Residue replacements in a minibinder against a NucA/NucB deoxyribonuclease domain-containing protein

The target was a NucA/NucB deoxyribonuclease domain-containing protein from Actinomycetes.

Target sequence: MGPNTGGCVYAQFTPTYDVSTLNNDTAQVAWHIQWAQRNLAGKWGRKGFGPELTRTMDSALITANRNVACPASIPRPVGKSCDEYPFASTYQGGSLNPDHSCYMVPATQNSLEGSRYRRPWYAANRVLDKDKFWVNVVLPAGITDQEITEKTRAFVKCPG

Starting 64-residue minibinder: METLRIPLENKEVLEEILKKLGITLDPPYRVNSSDEEFKKVVEEFRKIIKEDPKKVKGLSKEDL

Modelled complex:
């Protein structure tokens, strides 16, 4: 869903979506993204390290991205659902990009990250089809690279 | 619902237009406006392109 009224953006400015490890609504999704941004070859959406993501509003592409990154063949533990990165709502998603990951996160967090944070953020920042954006993972203050590695040790690229 | 994508070279021109119209940036890289305010911003750009085209860079009447 896009904004309901007209507006302007600076063409060369790429907005940043913050997703937080400190927010109980998003924490495990944020940790998955942290792992993905460090470990996927493309460093997707990580400012200074990889390319911007570009939002897709094409529902057929979004569905294809989810089916590739999170196929029904991957078992879902009780209370969890499949989270993919780059997001299914991007042209960097799994159907066009073999360099993607998935991880089983709490189903509530997966749903809330999309519905309460990301989609409203797209609207508020006028990020429409083919528009660029960065993703920043908000980490605990003072966290070390070693602590991040330990926190993300269990996060691995899904088989799909 | 429309988004005008303005090259950064036009930052001073856009800021002059917004000041004239009493519109603020929020966040600092976008203008959220009513459809009426948006039309006024577009109209001000069109006036400048007509009267002093060198003031506006990388943005043509076809973009508006």
């Amino acid at each position: 869903m896009g904004p309901n009224t007209g507006g302007c953006v600076y063409a060369q400015f790429t907005p940043t979506y913050d997703v937080s490890t400190l927010n109980n609504d998003t924490a495990q999704v944020a940790w998955h993204i942290q792992w993905a941004q460090r470990n996927l070859a493309g460093k997707w959406g990580r400012k200074g390290f990889g390319p911007e993501l570009t939002r897709t509003m094409d529902s057929a592409l979004i569905t294809a991205n989810r089916n590739v990154a999170c196929p029904a063949s991957i078992p879902r533990p009780v209370g969890k659902s499949c989270d993919e990165y780059p997001f299914a709502s991007t042209y960097q998603g799994g159907s066009l990009n073999p360099d993607h990951s998935c991880y089983m996160v709490p189903a509530t967090q997966n749903s809330l990250e999309g519905s309460r944070y990301r989609r409203p953020w797209y609207a508020a920042n006028r990020v429409l089809d083919k528009d660029k954006f960065w993703v920043n993972v908000v980490l605990p203050a003072g966290i070390t690279d070693q602590e991040i590695t330990e926190k993300t040790r269990a996060f691995v690229k899904c088989p799909g | 619902m429309e988004t005008l994508r303005i090259p950064l070279e036009n930052k001073e021109v856009l800021e002059e237009i917004l000041k004239k119209l009493g519109i603020t940036l929020d966040p600092p890289y976008r203008v959220n406006s009513s459809d009426e305010e948006f039309k006024k911003v577009v109209e001000e750009f069109r006036k400048i392109i007509k009267e002093d085209p060198k003031k506006v860079k990388g943005l043509s009447k076809e973009d508006l």

All structures and binding outcomes described here were predicted by computation, and none was measured.

The first mutant carried R30L in the binder's second strand, and the predicted effect was positive. The arginine had rested against target V9, A124 and N125 and hydrogen-bonded to the A124 backbone. Leucine gave up that bond and sat against V9, N125 and R126, suggesting that a compact nonpolar side chain suited the surface around V9. This mutant became the current lead.

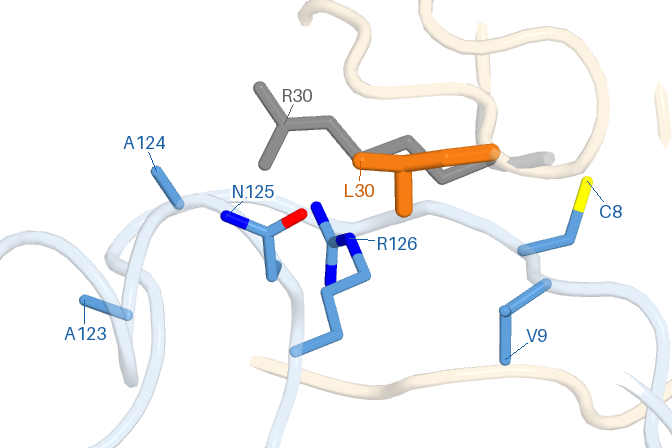
R30L near target V9, A124, N125 and R126, with the old side chain gray, the new one orange and target residues blue. The close-ups each come from a single predicted structure, whose polar contacts are dashed; the text goes by what most predictions agree on, which may be fewer bonds.

Y29H, in a binder loop, was predicted to impair binding severely. The tyrosine had paired its backbone with target Y10, touched F13 and P15, and hydrogen-bonded to N125. With histidine, the binder could not be placed reliably. In this sequence background, the larger ring may have supplied necessary packing. The current lead kept Y29.

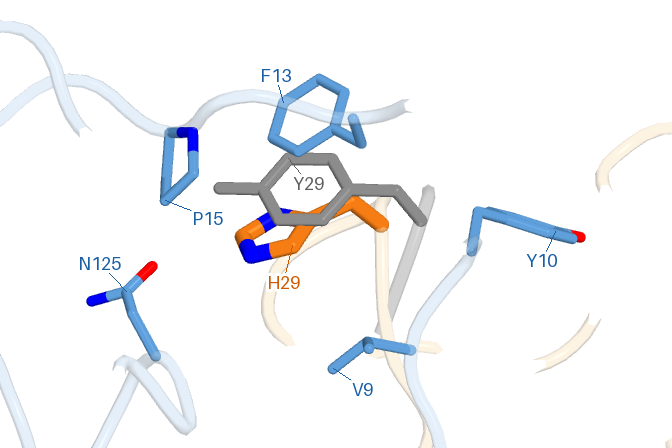
Y29H with target Y10, F13, P15 and N125.

I6K, P7T and L14Y together were computed to be strongly unfavorable and were dropped. Binder I6, in the first strand, had made backbone bonds to target V9 and A11 and shared C8 with the binder's first-helix L14, while loop residue P7 was peripheral. No dependable complex emerged. A charge beside target C8 was a plausible cause, though it was not tested alone.

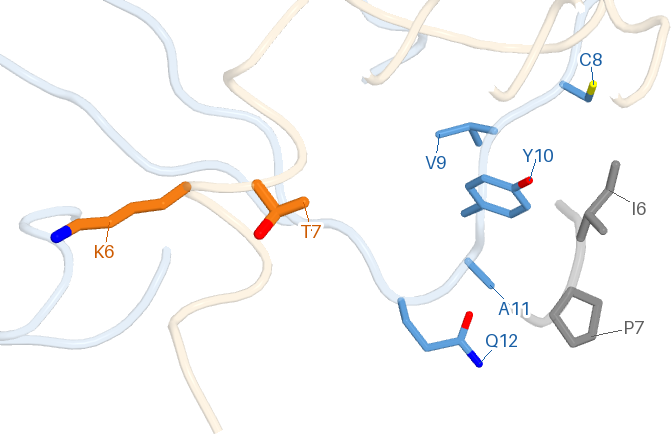
I6K and P7T laid onto the earlier pose, beside target C8, V9, A11 and Q12.

Combining L4F, K11F and F38Q was expected to reduce affinity sharply. In the current lead, L4 paired with target G7 and V9 and touched C8, K11 leaned on target Y10, and second-helix F38 covered target G6 and G7. The mutant had no convincing docked arrangement and was set aside. Crowding near C8 or loss of the ring over the glycines could have contributed.

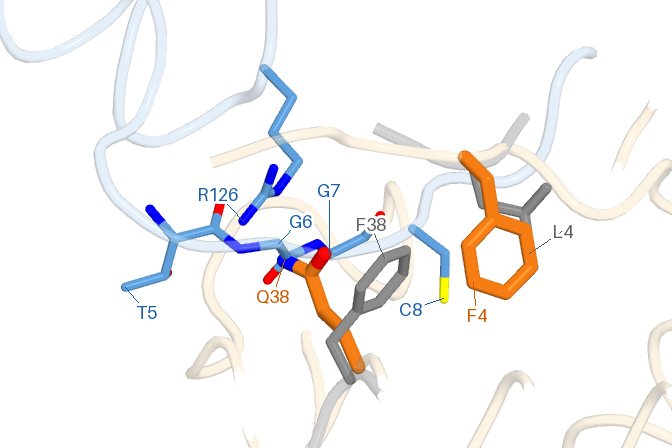
L4F and F38Q superimposed on the earlier pose, with target G6, G7 and C8.

With L8E, L14F and P27N, the predicted effect was neutral. In the first helix, E8 only grazed target Q12, where leucine had engaged both Y10 and Q12, and F14 preserved the contacts with target C8 and Y10. Loop position 27 lost a faint contact with target N125. Binder I6 and E15 picked up interactions with target Y10, while binder Y29 left target P15. Gains and losses may have cancelled, and the current lead stayed.

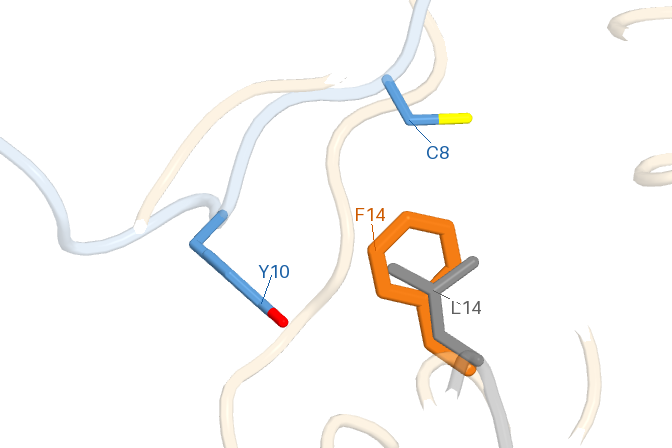
L14F next to target C8 and Y10.

For T3E, E15F and Y29S, the predicted effect was strongly negative. Binder T3 had hydrogen-bonded to target R126, binder E15 had just brushed target Y10, and the Y29 ring had met target F13 and P15. Glutamate near an arginine might look attractive, but no reliable complex was obtained to show a salt bridge. Removing the ring at 29 was one possible cause. None of the three was kept.

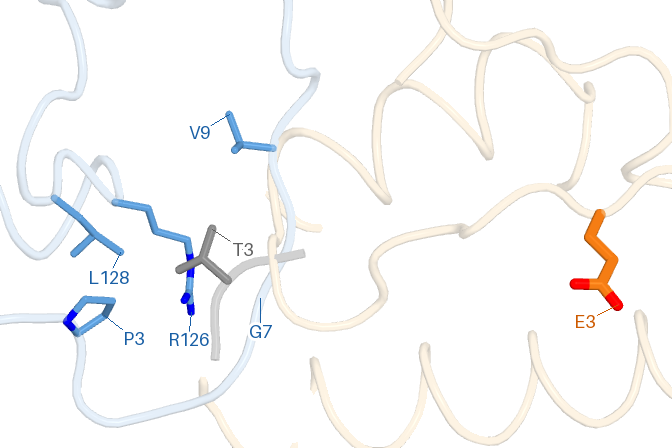
T3E overlaid on the earlier pose, near target V9, R126 and L128.

The mutant with L4M, L14M and L30N was predicted to impair binding greatly and was discarded. Binder L4 and L14 had both touched target C8, and L30 had covered target V9. With no trustworthy placement to inspect, one could only infer that flexible methionines and a small polar asparagine fitted that strand less well than the leucines.

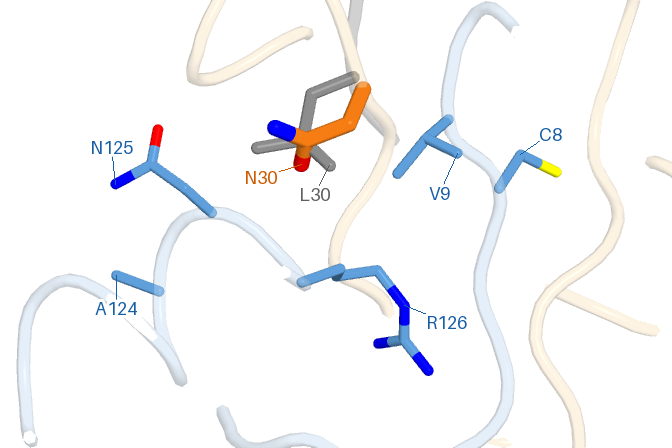
L30N among target V9, A124, N125 and R126.

On its own, the loop replacement P28W was computed to be unfavorable. Proline had scarcely reached target Y10, whereas tryptophan lay against Y10 and F13. Elsewhere, however, binder T3 lost its packing against target R126, and binder N32 lost a hydrogen bond to the target A124 backbone. The bulky ring may have gained local contact by shifting the rest of the interface, so P28 stayed.

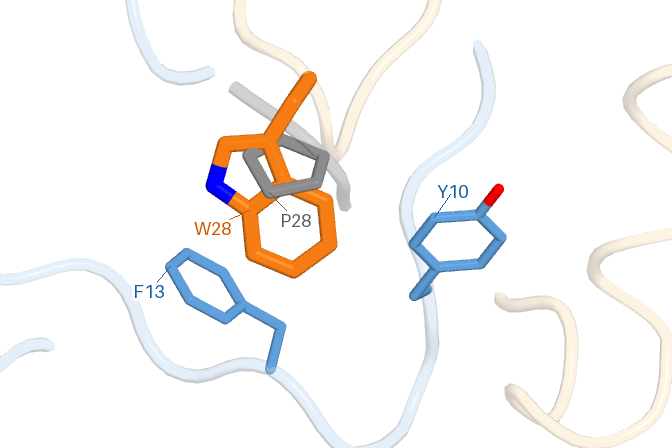
P28W beside target Y10 and F13.

L8F, L25S and S34A were expected to reduce affinity. F8 retained the contact with target Y10 and the backbone bond to Q12, but no longer nestled against Q12. Binder loop positions 25 and 34 lost light contacts with target Y10 and T5, respectively. Binder M1 also left target N4, and binder S33 lost its bond to target G6. These small losses may have added up, and the current lead was retained.

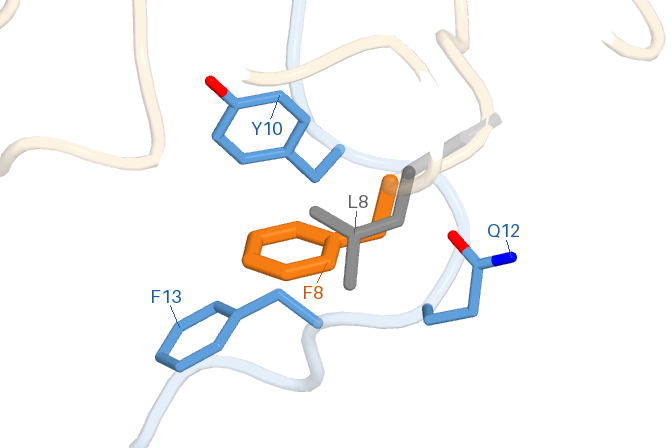
L8F with target Y10, Q12 and F13.

Next came L4T, K11Y and S33N, whose predicted effect was very negative. Binder L4 and K11 had touched target C8 and Y10, and loop residue S33 had hydrogen-bonded to target T5 and G6. The mutant found no well-defined position and was dropped. Threonine may have offered too little nonpolar surface to C8, although the other replacements could equally have mattered.

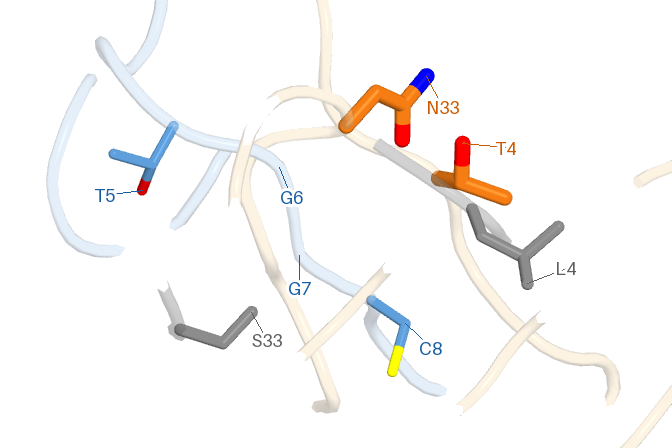
S33N and L4T laid onto the earlier pose, along target T5, G6, G7 and C8.

A mutant bearing P7K, K11M and L30F was computed to be highly unfavorable and was not kept. Binder P7 had only skimmed target A11 and Q12, K11 had met target Y10, and L30 had fitted against target V9, N125 and R126. The new complex was too uncertain to interpret. Phenylalanine might have been too bulky there, or losing proline might have loosened the loop.

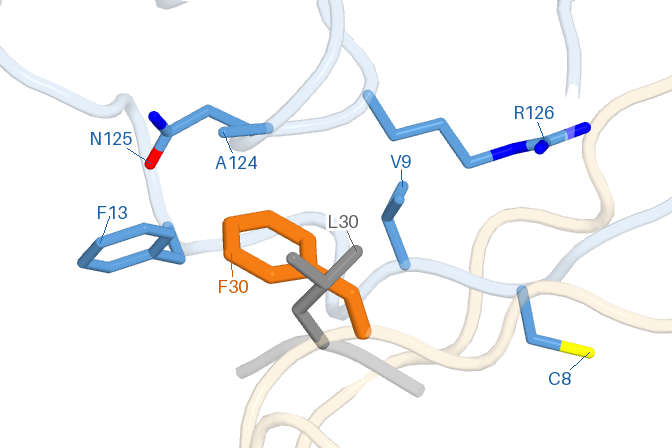
L30F near target V9, F13, N125 and R126.

The single replacement F38L was predicted to impair binding severely. The phenylalanine had lain over target G6 and G7, and leucine left no credible bound structure. Glycines expose flat stretches of backbone, which an aromatic face probably covered better than a branched side chain could. The current lead kept F38.

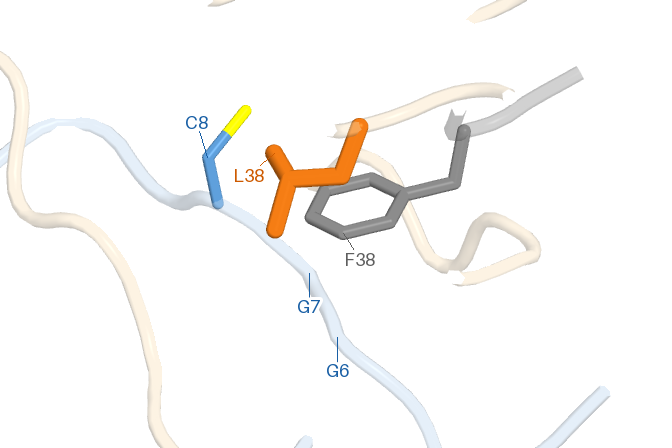
F38L beside target G6, G7 and C8.

R5L, E15L and L30Q were expected to reduce affinity greatly. First-strand R5 had touched target V9 and formed a salt bridge with D131, which leucine could not reproduce. Glutamine made binder position 30, also beside V9, polar, while binder E15 had made little contact. The binder could not be docked with confidence, so the blame could not be divided, and all three were dropped.

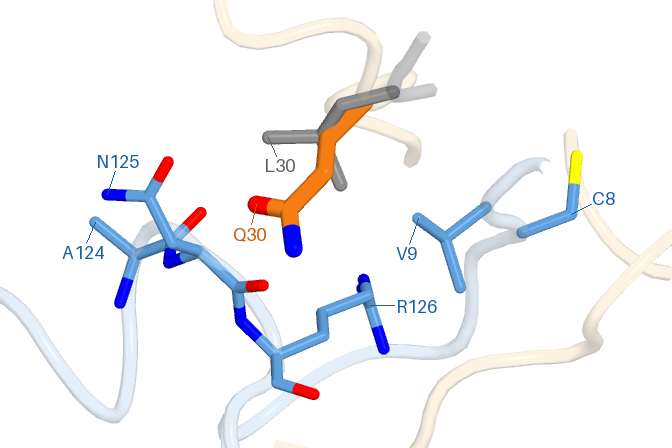
L30Q superimposed on the earlier pose, with target V9, N125 and R126.

When L4Q, R5L and F38Y were combined, the predicted effect was strongly negative. This put a polar group where leucine had met target C8, removed the charge that paired with target D131, and added a hydroxyl to the ring over target G6 and G7. Any of these might explain why no reliable complex appeared. The current lead was unchanged.

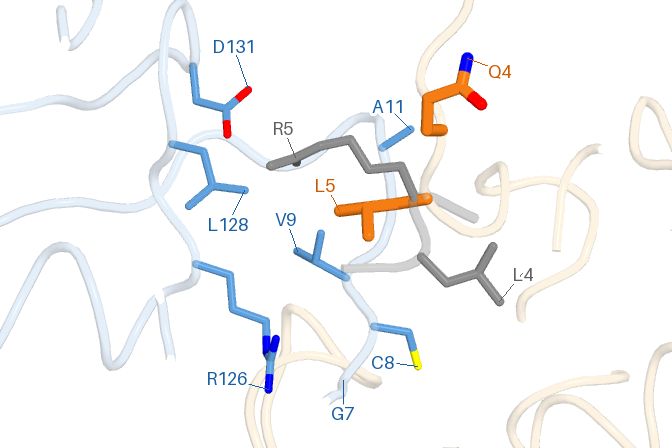
R5L and L4Q overlaid on the earlier pose, near target C8, V9 and D131.

N32P, in the second strand, was computed to be very unfavorable. The asparagine had hydrogen-bonded to target R126 and the A124 backbone, and the mutant had no settled binding mode. Proline lacks both a polar side chain and a backbone NH, so it probably removed those bonds and distorted the strand too. N32 stayed.

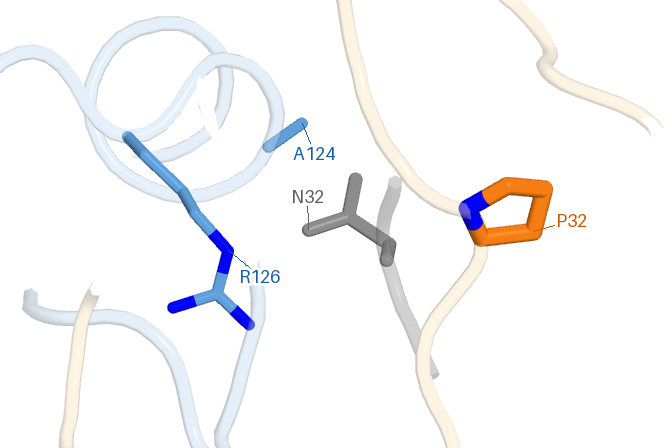
N32P next to target A124 and R126.

Together, L4I, L14F and S33L were predicted to improve binding. I4 kept the backbone pairing with target G7 and V9 and the contact with C8, and F14 still met target C8 and Y10. L33 traded serine's hydrogen bonds for a backbone-to-backbone bond with target G6 and contact with G7. Binder I6 and E15 gained interactions with target Y10, while binder N32 and D35 lost their bonds to target A124 and G6. The Y10 gains had also appeared in the neutral mutant containing L14F, so they might not explain the improvement alone. All three replacements entered the current lead.

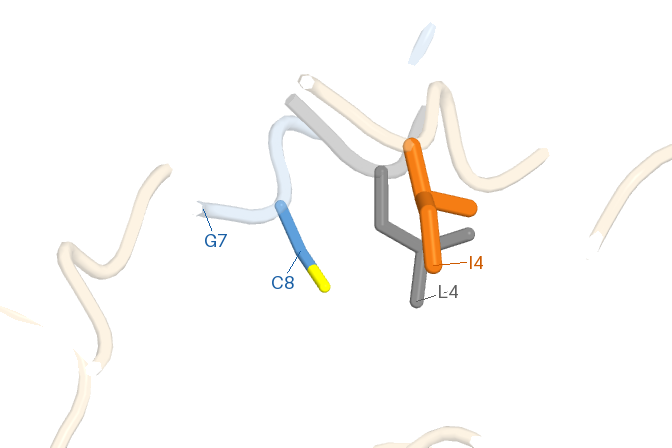
L4I beside target G7 and C8.

On that background, M1I, L8D and Y29H were expected to enhance affinity, and the mutant became the current lead. At the binder's N-terminus, I1 still touched target P3, N4 and T5. D8 held onto target Q12 but left Y10, and H29 reproduced tyrosine's interactions with target Y10, F13 and N125. Binder T3 and I6 gained contact with target V9, and binder E2 lost its bond to target R126. Y29H had been very unfavorable alone, so its effect apparently depended on the surrounding sequence. By this stage Y29 no longer touched target P15, perhaps leaving a smaller ring less to lose.

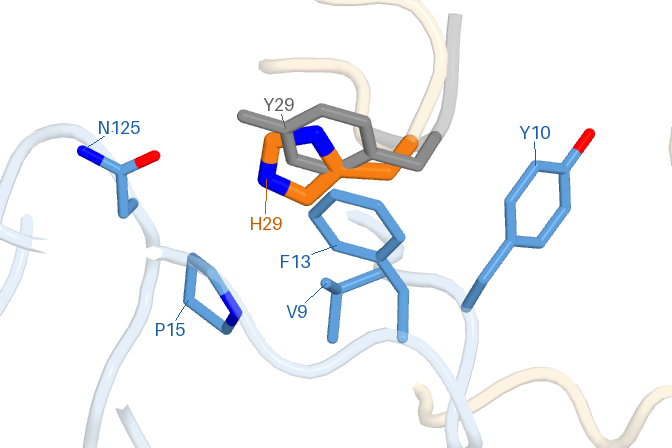
Y29H with target V9, Y10, F13 and N125.

For I4M, I6L and D8Q, the predicted effect was strongly negative. The backbone pairing survived, M4 still touched target C8, and Q8 reached target Y10. However, L6 lost isoleucine's packing against target C8 and V9, and binder E15 and L25 let go of Y10. Beta-branched isoleucine favors strands and may have fitted more closely, though no replacement was isolated. The mutant was not carried forward.

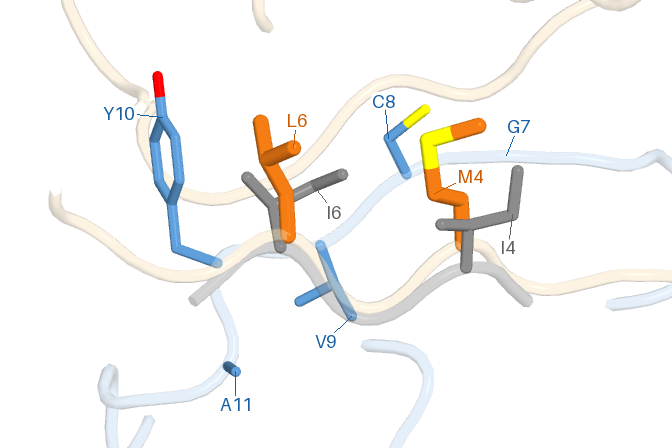
I6L and I4M along target G7, C8, V9, Y10 and A11.

I4L, H29K and N32D were computed to be highly unfavorable and were dropped. No dependable complex remained. Leucine had served at binder position 4 before, so suspicion fell more on lysine replacing the ring beside target F13 and N125, or on aspartate replacing the amide bonded to target R126, despite its complementary charge.

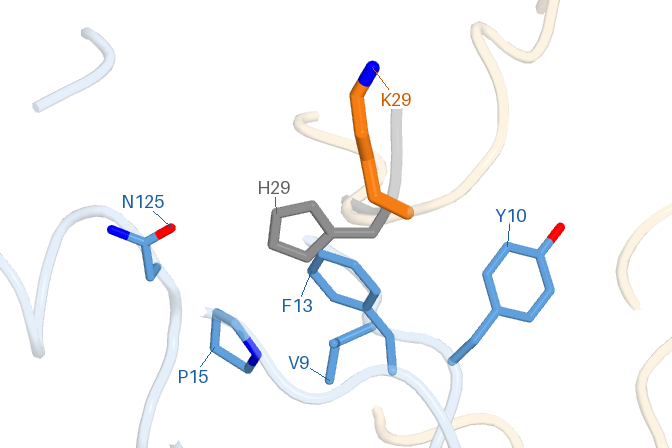
H29K near target Y10, F13, P15 and N125.

The best design overall carried M1I, L4I, L8D, L14F, Y29H, R30L and S33L. Together these were predicted to improve binding greatly over the start, with a confidently modelled interface.

Final sequence: IETIRIPDENKEVFEEILKKLGITLDPPHLVNLSDEEFKKVVEEFRKIIKEDPKKVKGLSKEDL

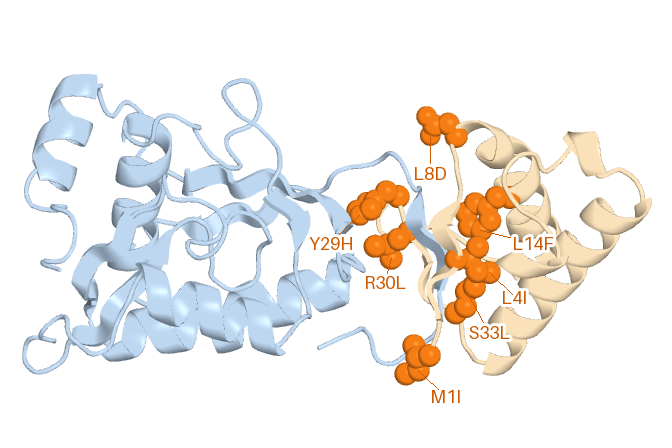
The whole final complex, with the target pale blue, the binder pale orange and side chains that differ from the start as orange spheres.

The predictions favored a binder that paired its backbone with the target segment from G6 to A11, using binder positions 2, 4 and 6 in one stretch and 29, 31 and 33 in another. Around that pairing they favored closely fitted nonpolar side chains: isoleucines at 4 and 6 and valine at 31 against target C8, leucine or phenylalanine at 14 against C8 and Y10, leucine at 30 against V9, and phenylalanine at 38 over G6 and G7, with leucine at 33 nearby. The favored design also kept polar links from binder R5 to target D131 and from binder T3 and N32 to target R126. At binder position 29, the preference was for a hydrogen-bonding ring beside target F13 and N125, with histidine accepted only in the later sequence context.

Single replacements argued against leucine at 38, proline at 32 and tryptophan at 28. Less directly, combined replacements argued against polar residues, methionine or phenylalanine at 4, lysine or leucine at 6, loss of R5, loss of the ring at 29, and amides or phenylalanine at 30.